Substitutions in an antibody Fv against a helix-hairpin-helix protein

The site posed a problem of mixed chemistry: acidic and basic side chains lay close together on short helices, among exposed hydrophobic groups and loop backbone. A binder had to complement both charges and cover nonpolar surface without stranding polar groups away from water. The target was a helix-hairpin-helix domain-containing protein from unclassified Gammaproteobacteria, possibly a single domain of it.

Target sequence: MYINKTIATLLLTCLFIGNVNAQSILNANTASETELSSIPGFNEAAIELILENRPFNTVGELNNQLSTLMSSNELEDVYGYVFVPLKLNSASDDDIQLIPGVGSRMAHEFEEYRPYTSMNQFRREIGKYVDEDEVARYEMYVILE

Starting Fv: VH: EVQLVQSGAEVKKPGASVKVSCKASGYTSTSYSMYWVRQAPGQGLEWIGEINTAVFRTNFNEKFKSRATLTVDTSTSTAYLELSSLRSEDTAVYYCARPDDTDYWGQGTLVTVSS VL: DIQMTQSPSSLSASVGDRVTITCKASQNVYSNLAWFQQKPGKAPKGLIRSATTLESGVPSRFSGSGSGTDFTLTISSLQPEDFATYYCQQFRNGSETFGQGTKVEIK

A model of the two together, with the target as the first chain:
Amino acid sequence: MYINKTIATLLLTCLFIGNVNAQSILNANTASETELSSIPGFNEAAIELILENRPFNTVGELNNQLSTLMSSNELEDVYGYVFVPLKLNSASDDDIQLIPGVGSRMAHEFEEYRPYTSMNQFRREIGKYVDEDEVARYEMYVILE
Amino acid sequence: EVQLVQSGAEVKKPGASVKVSCKASGYTSTSYSMYWVRQAPGQGLEWIGEINTAVFRTNFNEKFKSRATLTVDTSTSTAYLELSSLRSEDTAVYYCARPDDTDYWGQGTLVTVSS
Amino acid sequence: DIQMTQSPSSLSASVGDRVTITCKASQNVYSNLAWFQQKPGKAPKGLIRSATTLESGVPSRFSGSGSGTDFTLTISSLQPEDFATYYCQQFRNGSETFGQGTKVEIK
Repeated sequence: MYINKTIATLLLTCLFIGNVNAQSILNANTASETELSSIPGFNEAAIELILENRPFNTVGELNNQLSTLMSSNELEDVYGYVFVPLKLNSASDDDIQLIPGVGSRMAHEFEEYRPYTSMNQFRREIGKYVDEDEVARYEMYVILE
Repeated sequence: EVQLVQSGAEVKKPGASVKVSCKASGYTSTSYSMYWVRQAPGQGLEWIGEINTAVFRTNFNEKFKSRATLTVDTSTSTAYLELSSLRSEDTAVYYCARPDDTDYWGQGTLVTVSS
Repeated sequence: DIQMTQSPSSLSASVGDRVTITCKASQNVYSNLAWFQQKPGKAPKGLIRSATTLESGVPSRFSGSGSGTDFTLTISSLQPEDFATYYCQQFRNGSETFGQGTKVEIK
């Protein structure tokens, strides 16, 4: 049965195979080799680098290693699929900016509202600057610590 | 104290290029973004673009994208704007600034483009 | 591109007057808005960040309000040193534009 020509929403895929838009970002410290192999543009050398050098204490450590193999533009694409979770209350300014699409102004807003005591606080304060979809996207990169 | 110190005034002919420098000092962080803004005589402020030093990414006002180049020399803490194919309407004071610390602007660099 | 329109383009006021300058964005910029003061021959100086937050060292007679598309800078009691041109700037998603400026002249 055709989903109508206006393209049945991606929500139809949620009914049968789950919500594609709900994919989590892989944790570089825990992802399986199979999961890492699924990352577009990730070659075998990058996968081996992760497997041989983890655990990474910060995403900055991951970035330092992967930068030997990939450009910053390529890494921004890769960080749409794999990351090291950011500690909201202690991550460095540089590490916050490794989140795809986050520049120095947004990194300042992440830091301005410290200390965070709940994810509701994060959503409220960051939601002053970006829409709900973007806040939800940022939540995939961070942990409350 | 934080300072942004820019290179001196330039006089250029149409079709030439100019490279303006902006040296940062007094910062304790090695990561920053640098804005470039210009102001033609008697006119308002116009954003040219930004370079992000954490990921070395640039964003440009589309008006300048084909003619502007932004770079940073991290060993000297110096940012550069190069603007090519100059025209008389590029005559302006060019400023560097840090967007997250709005009190820190360079003193400005006058670029005069005259035939 | 997000366009920023300031009103008025200029105004004259007396010391002690309440001055209101408005800035309208062509699209929702949330609270990604700053206000700047510029005196002749000087670089701009930040007044308000994040639409409502007063920069350090800025007198409390300055205040910012609004979110989304409509923003206001208020000077509650104009002082002689407030003679300047004022600019708003949006910075949503790394795209930046300034308003055309509002010149405030003291009578």

All structures and outcomes were computed, with each effect taken from a comparison of predicted interfaces, and nothing was measured. Numbering is sequential along each chain, rather than by an antibody scheme. Binder residues carry VH or VL, and unprefixed residues belong to the target. Each variant was built on the baseline, the best design up to that point.

VH P99D with VL S31F, N32F and Q89E scored far below the starting baseline. VH P99, in CDR-H3, had rested against R105 and made a backbone hydrogen bond to it, while VL Q89 only grazed that arginine. In CDR-L1, VL S31 and N32 had bonded to the backbone of K128 and Y129, respectively. The variant could not be placed reliably. Paired phenylalanines may have crowded that backbone, but no substitution could be singled out.

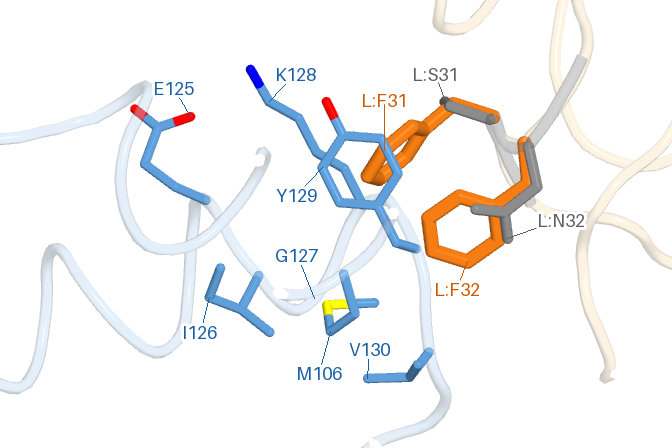
VL S31F and N32F, laid onto the earlier pose near K128, Y129 and V130, with old side chains gray, new ones orange and target residues blue. The close-ups each come from a single predicted structure, whose polar contacts are dashed; the text follows the consensus of the predictions, so the two can differ.

VH P99D with VL E96L came out behind in the prediction. The new aspartate formed a salt bridge with R105 and a hydrogen bond to S104, while the leucine in CDR-L3 gave up the glutamate's salt bridge and hardly reached R105. The arginine's countercharge had effectively changed chains, and the original arrangement apparently suited it better.

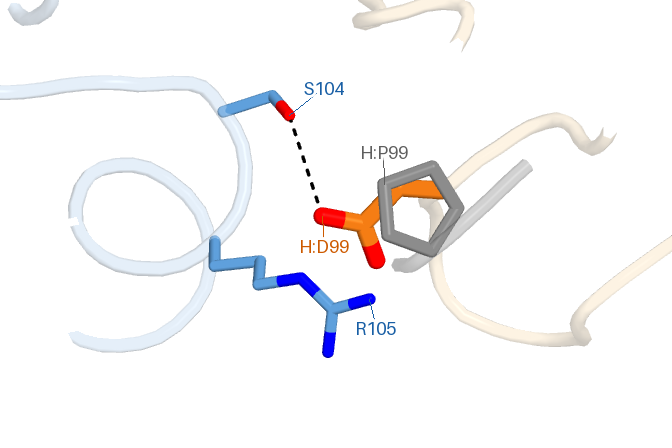
VH P99D beside S104 and R105.

VH S33T with R57K was predicted to be severely damaging. VH S33, in CDR-H1, had hydrogen-bonded to S104, and VH R57, in CDR-H2, had formed a salt bridge with E76. Both substitutions preserved the general chemistry, yet no dependable pose emerged, leaving the cause open.

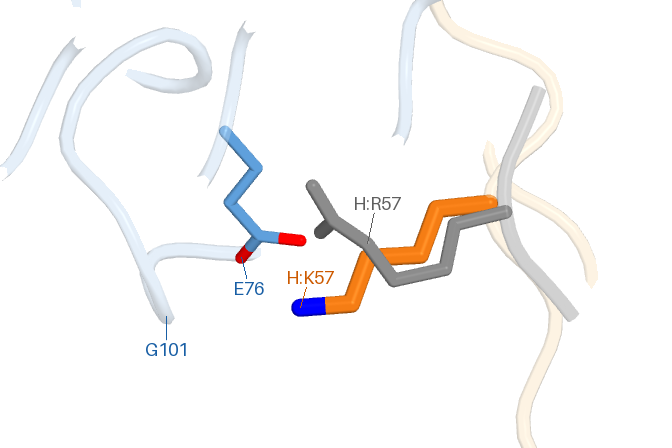
VH R57K, laid onto the earlier pose near E76 and G101.

VH S33T and R57Y with VL Y30R and N32S also scored far below the baseline. The complex was too uncertain to read. Tyrosine could not supply the charge that had paired with E76, and VL position 30 lost the ring that had covered Y129, V130 and D131. Serine may also have been too short to replace the bond from VL N32.

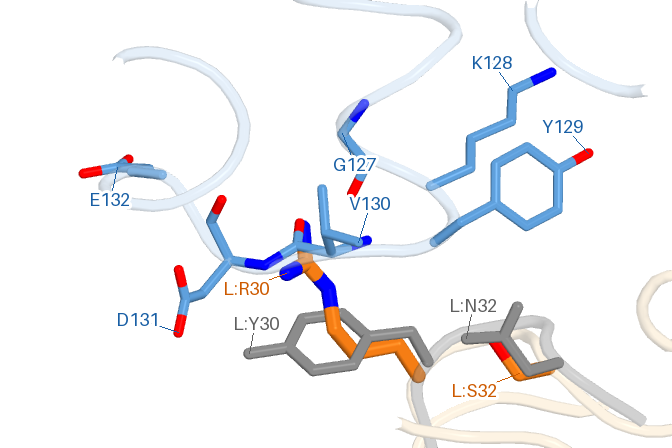
VL Y30R and N32S, laid onto the earlier pose along G127 to E132.

VL Y30E with N32I was predicted to bind much more weakly. Again there was no trustworthy pose. Glutamate would have put negative charge near D131 in place of an aromatic cover, and isoleucine had no polar side-chain group to offer the Y129 backbone. Either might have unsettled CDR-L1.

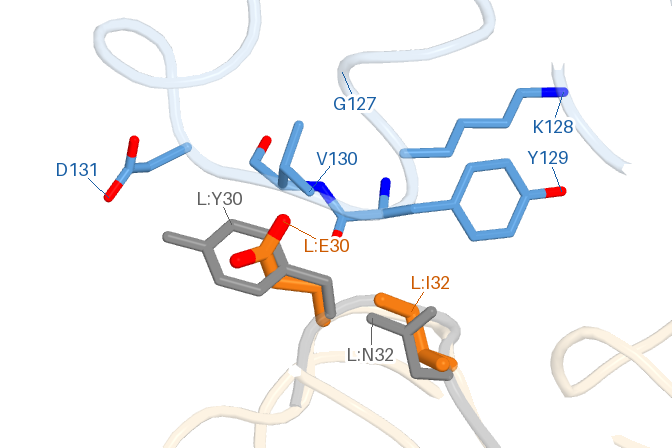
VL Y30E and N32I, laid onto the earlier pose near Y129, V130 and D131.

VH S33F with VL N32G came out far behind. The model found no convincing placement. Phenylalanine added bulk where a small hydroxyl had met S104, and glycine removed the side chain that had lain against Y129, so both crowding and lost contact were plausible.

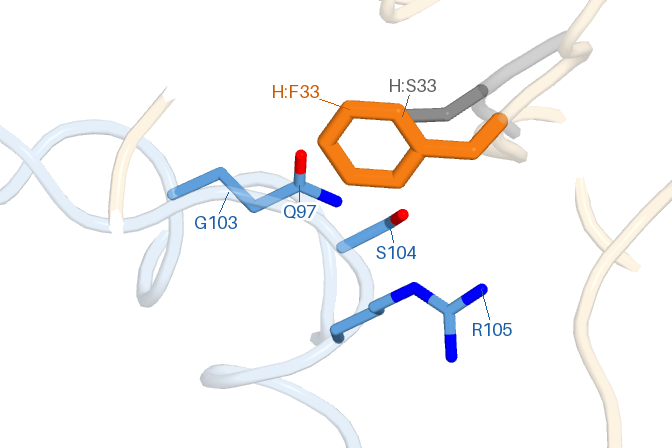
VH S33F, laid onto the earlier pose near Q97, G103, S104 and R105.

VH P99D with VL R49L scored well below the baseline, a large drop. The aspartate bonded to S104, this time without a salt bridge to R105. The framework arginine had paired with E112, whereas leucine made no consistent contact, and neighbouring VL S50 slipped off Y129. Losing that charge pair probably mattered, although VH P99D had now appeared in several unfavourable combinations.

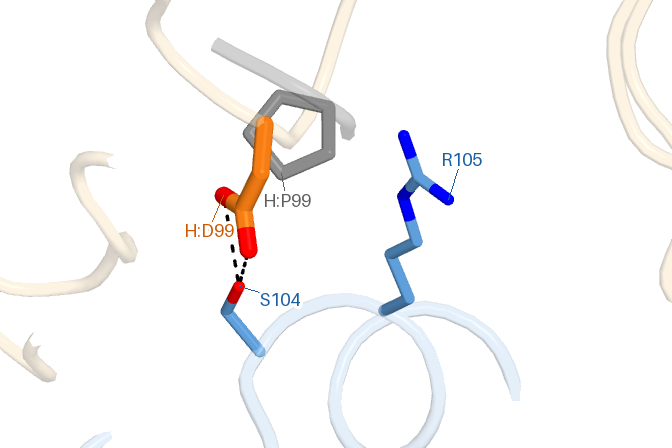
VH P99D next to S104 and R105.

VH V55I with R57K came out ahead in the prediction and became the baseline. Where valine had made a backbone hydrogen bond to S72, the larger isoleucine nestled against Q97 and L98. Lysine kept the E76 salt bridge and added hydrogen bonds to the backbone of Q97, I99 and V102, its compact ammonium group apparently suiting the carbonyls at this helix end and loop. VH N52 also gained a bond to D94. The earlier setback with VH R57K therefore pointed toward S33T, unless the lysine depended on V55I.

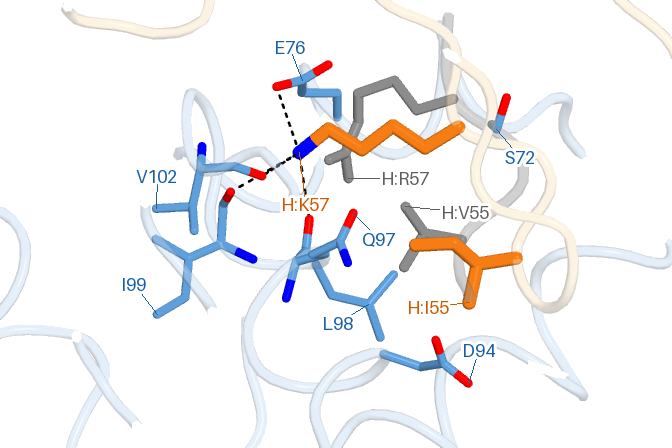
VH V55I and R57K near E76, Q97, L98, I99 and V102, with the old binder laid onto the new pose.

VL Y30D with S31T was predicted to be strongly damaging. Aspartate touched K128 but abandoned the tyrosine's spread over Y129, V130 and D131. Threonine made no lasting contact, losing the serine's bonds to the K128 backbone. Even the unchanged VL N32 lost its bond to Y129, suggesting that CDR-L1 held this stretch as a unit.

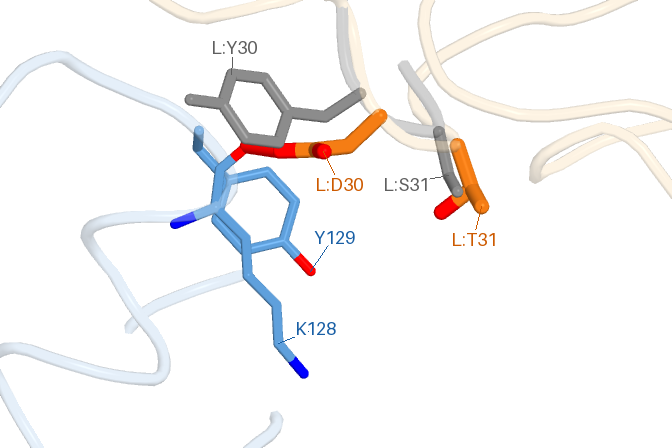
VL Y30D and S31T near K128 and Y129, with the old binder laid onto the new pose.

VH A54R with F56N scored below the baseline. In CDR-H2, arginine formed a salt bridge with D94, which alanine had only brushed, and asparagine kept the backbone bond from position 56 to S72. However, VH S31 lost its hydrogen bond to D94. The arginine may simply have displaced an existing partner, though the lost phenylalanine could also have contributed.

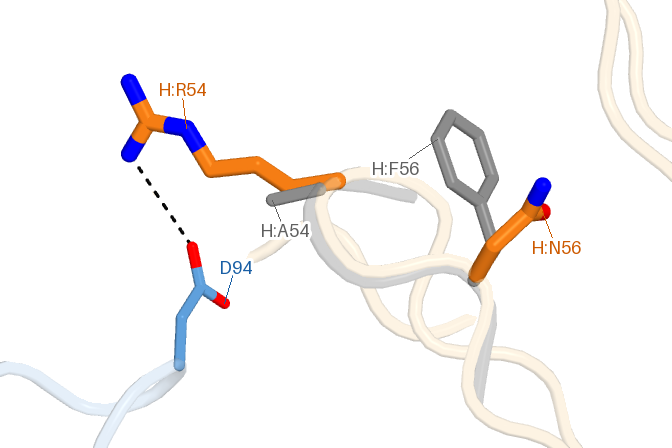
VH A54R beside D94.

VH P99V with VL F91Y was predicted to bind more tightly, and both were carried forward. Valine gave up the proline's contact with S104 and its backbone bond to R105. Tyrosine, in CDR-L3, lay against R105 as phenylalanine had, an aromatic face being a natural partner for a flat guanidinium group. VH D101 gained a hydrogen bond to H108. These contacts did not clearly explain the gain, but proline was evidently dispensable.

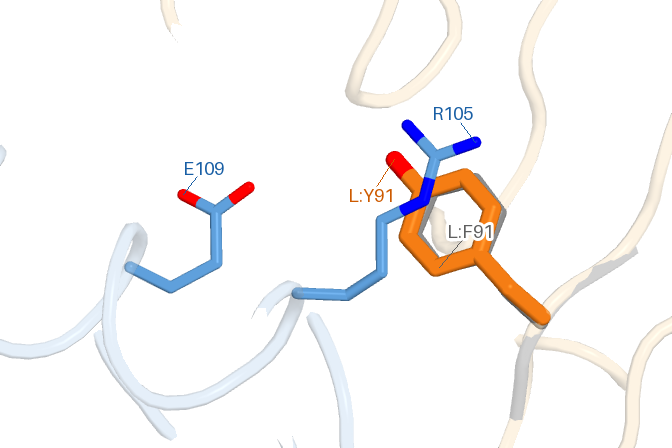
VL F91Y near R105 and E109.

VH F56L with VL S31L, R92Y and N93L scored above that baseline and replaced it. VH L56 retained the backbone bond to S72. VL L31 kept the backbone bond to K128 and the contact with Y129, and added packing against K128. In CDR-L3, residues that had only skimmed the target gave way to VL Y92 against V130 and VL L93 against E134. Broader nonpolar coverage probably outweighed the loss of the VH D101 bond to H108, though the credit belonged to the set.

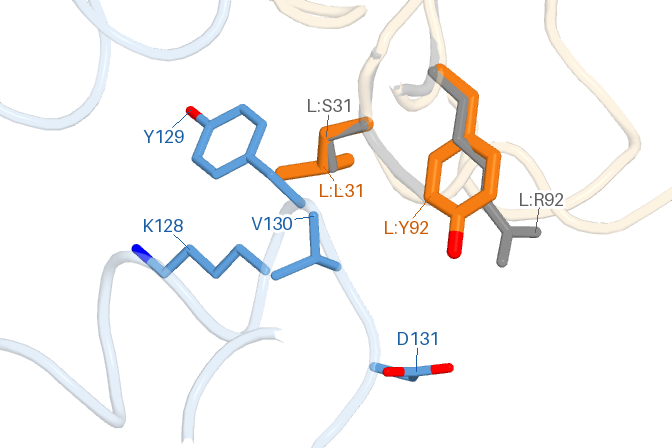
VL S31L and R92Y near K128, Y129, V130 and D131.

VL N32Y with R49H fell far behind in the prediction. Asparagine had bonded to the Y129 backbone, and arginine had engaged both H108 and E112. The variant had no reliable pose. Tyrosine was probably too large to reproduce that bond, and the shorter, mostly neutral histidine was a poor substitute in a salt bridge.

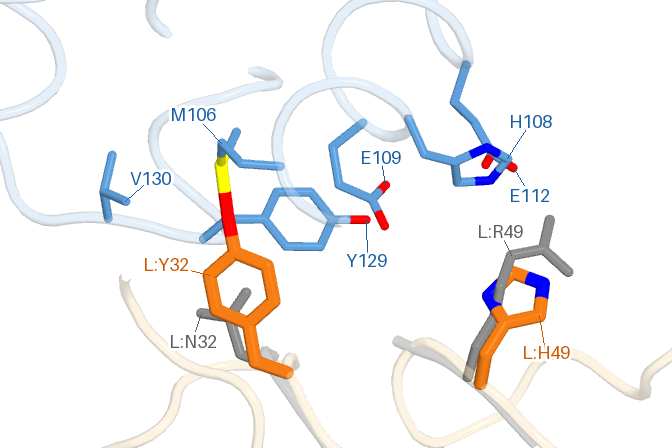
VL N32Y and R49H, laid onto the earlier pose near H108, E109, E112 and Y129.

VH I55T with VL Y30F, N32R and L93I was predicted to bind far more weakly. Phenylalanine preserved the tyrosine's contacts, and isoleucine touched V130 as well as E134. Arginine lay against M106 and Y129 but lacked the asparagine's backbone bond. Threonine kept L98 and lost Q97, while nearby the VH L56 bond to S72 and the VH K57 salt bridge disappeared. The contacts cast suspicion mainly on VL N32R and VH I55T.

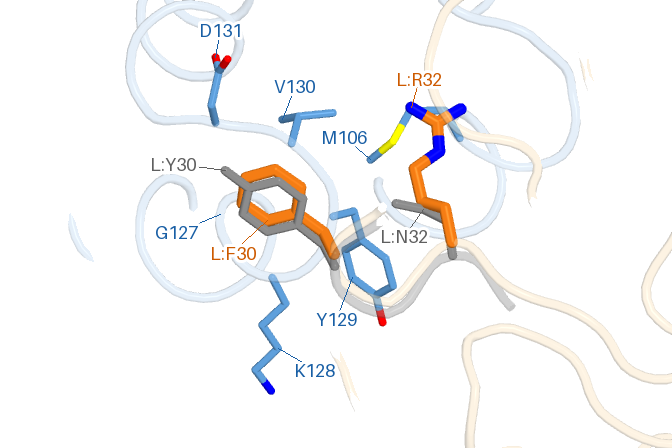
VL Y30F and N32R near M106, K128, Y129, V130 and D131.

VL S50G with Y91I came out behind the baseline. Glycine removed the CDR-L2 hydroxyl that had bonded to E109. Isoleucine still contacted R105, and VH Y35 and V99 closed in on it too, but this extra packing apparently did not make up for the missing hydrogen bond, the missing ring, or both.

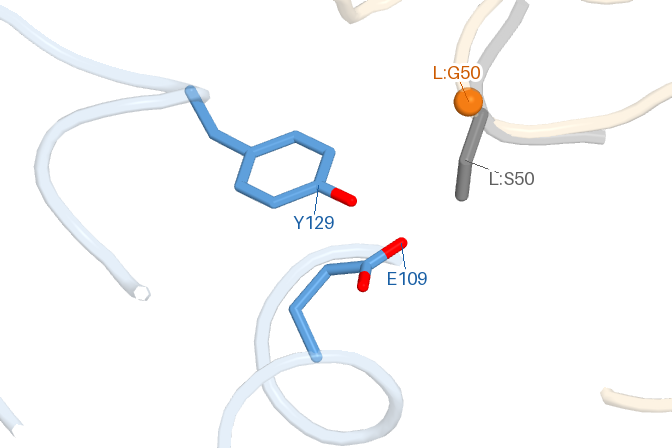
VL S50G near E109 and Y129.

The best design overall carried VH V55I, F56L, R57K and P99V with VL S31L, F91Y, R92Y and N93L. It scored far above the start, and its interface was predicted with confidence.

Final Fv: VH: EVQLVQSGAEVKKPGASVKVSCKASGYTSTSYSMYWVRQAPGQGLEWIGEINTAILKTNFNEKFKSRATLTVDTSTSTAYLELSSLRSEDTAVYYCARVDDTDYWGQGTLVTVSS VL: DIQMTQSPSSLSASVGDRVTITCKASQNVYLNLAWFQQKPGKAPKGLIRSATTLESGVPSRFSGSGSGTDFTLTISSLQPEDFATYYCQQYYLGSETFGQGTKVEIK

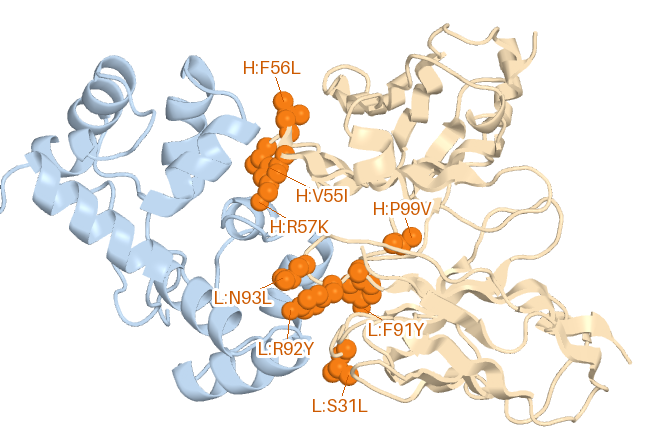
The whole final complex, with the target pale blue, the binder pale orange and side chains that differ from the start as orange spheres.

Taken together, the predictions favoured a binder that matched the target's charges and backbone groups, with nonpolar packing around them. On VH, that meant lysine at 57 for E76 and the adjacent backbone, a hydrophobic residue at 55 for Q97 and L98, and small polar residues at 31 and 52 for D94. R105 was best served by VL E96, Q89 and an aromatic ring at VL 91, while VL R49 and S50 answered H108, E112 and E109. The stretch from K128 to E134 favoured an aromatic at VL 30, asparagine at VL 32, and large, mostly nonpolar side chains at VL 31, 92 and 93.

The predictions argued against replacing VL N32 or R49, putting a charge at VL 30, enlarging VH S33, or introducing aspartate at VH 99. Every variant that did so came out behind, although each carried other substitutions too. New salt bridges brought no predicted benefit where an existing partner was lost in the exchange.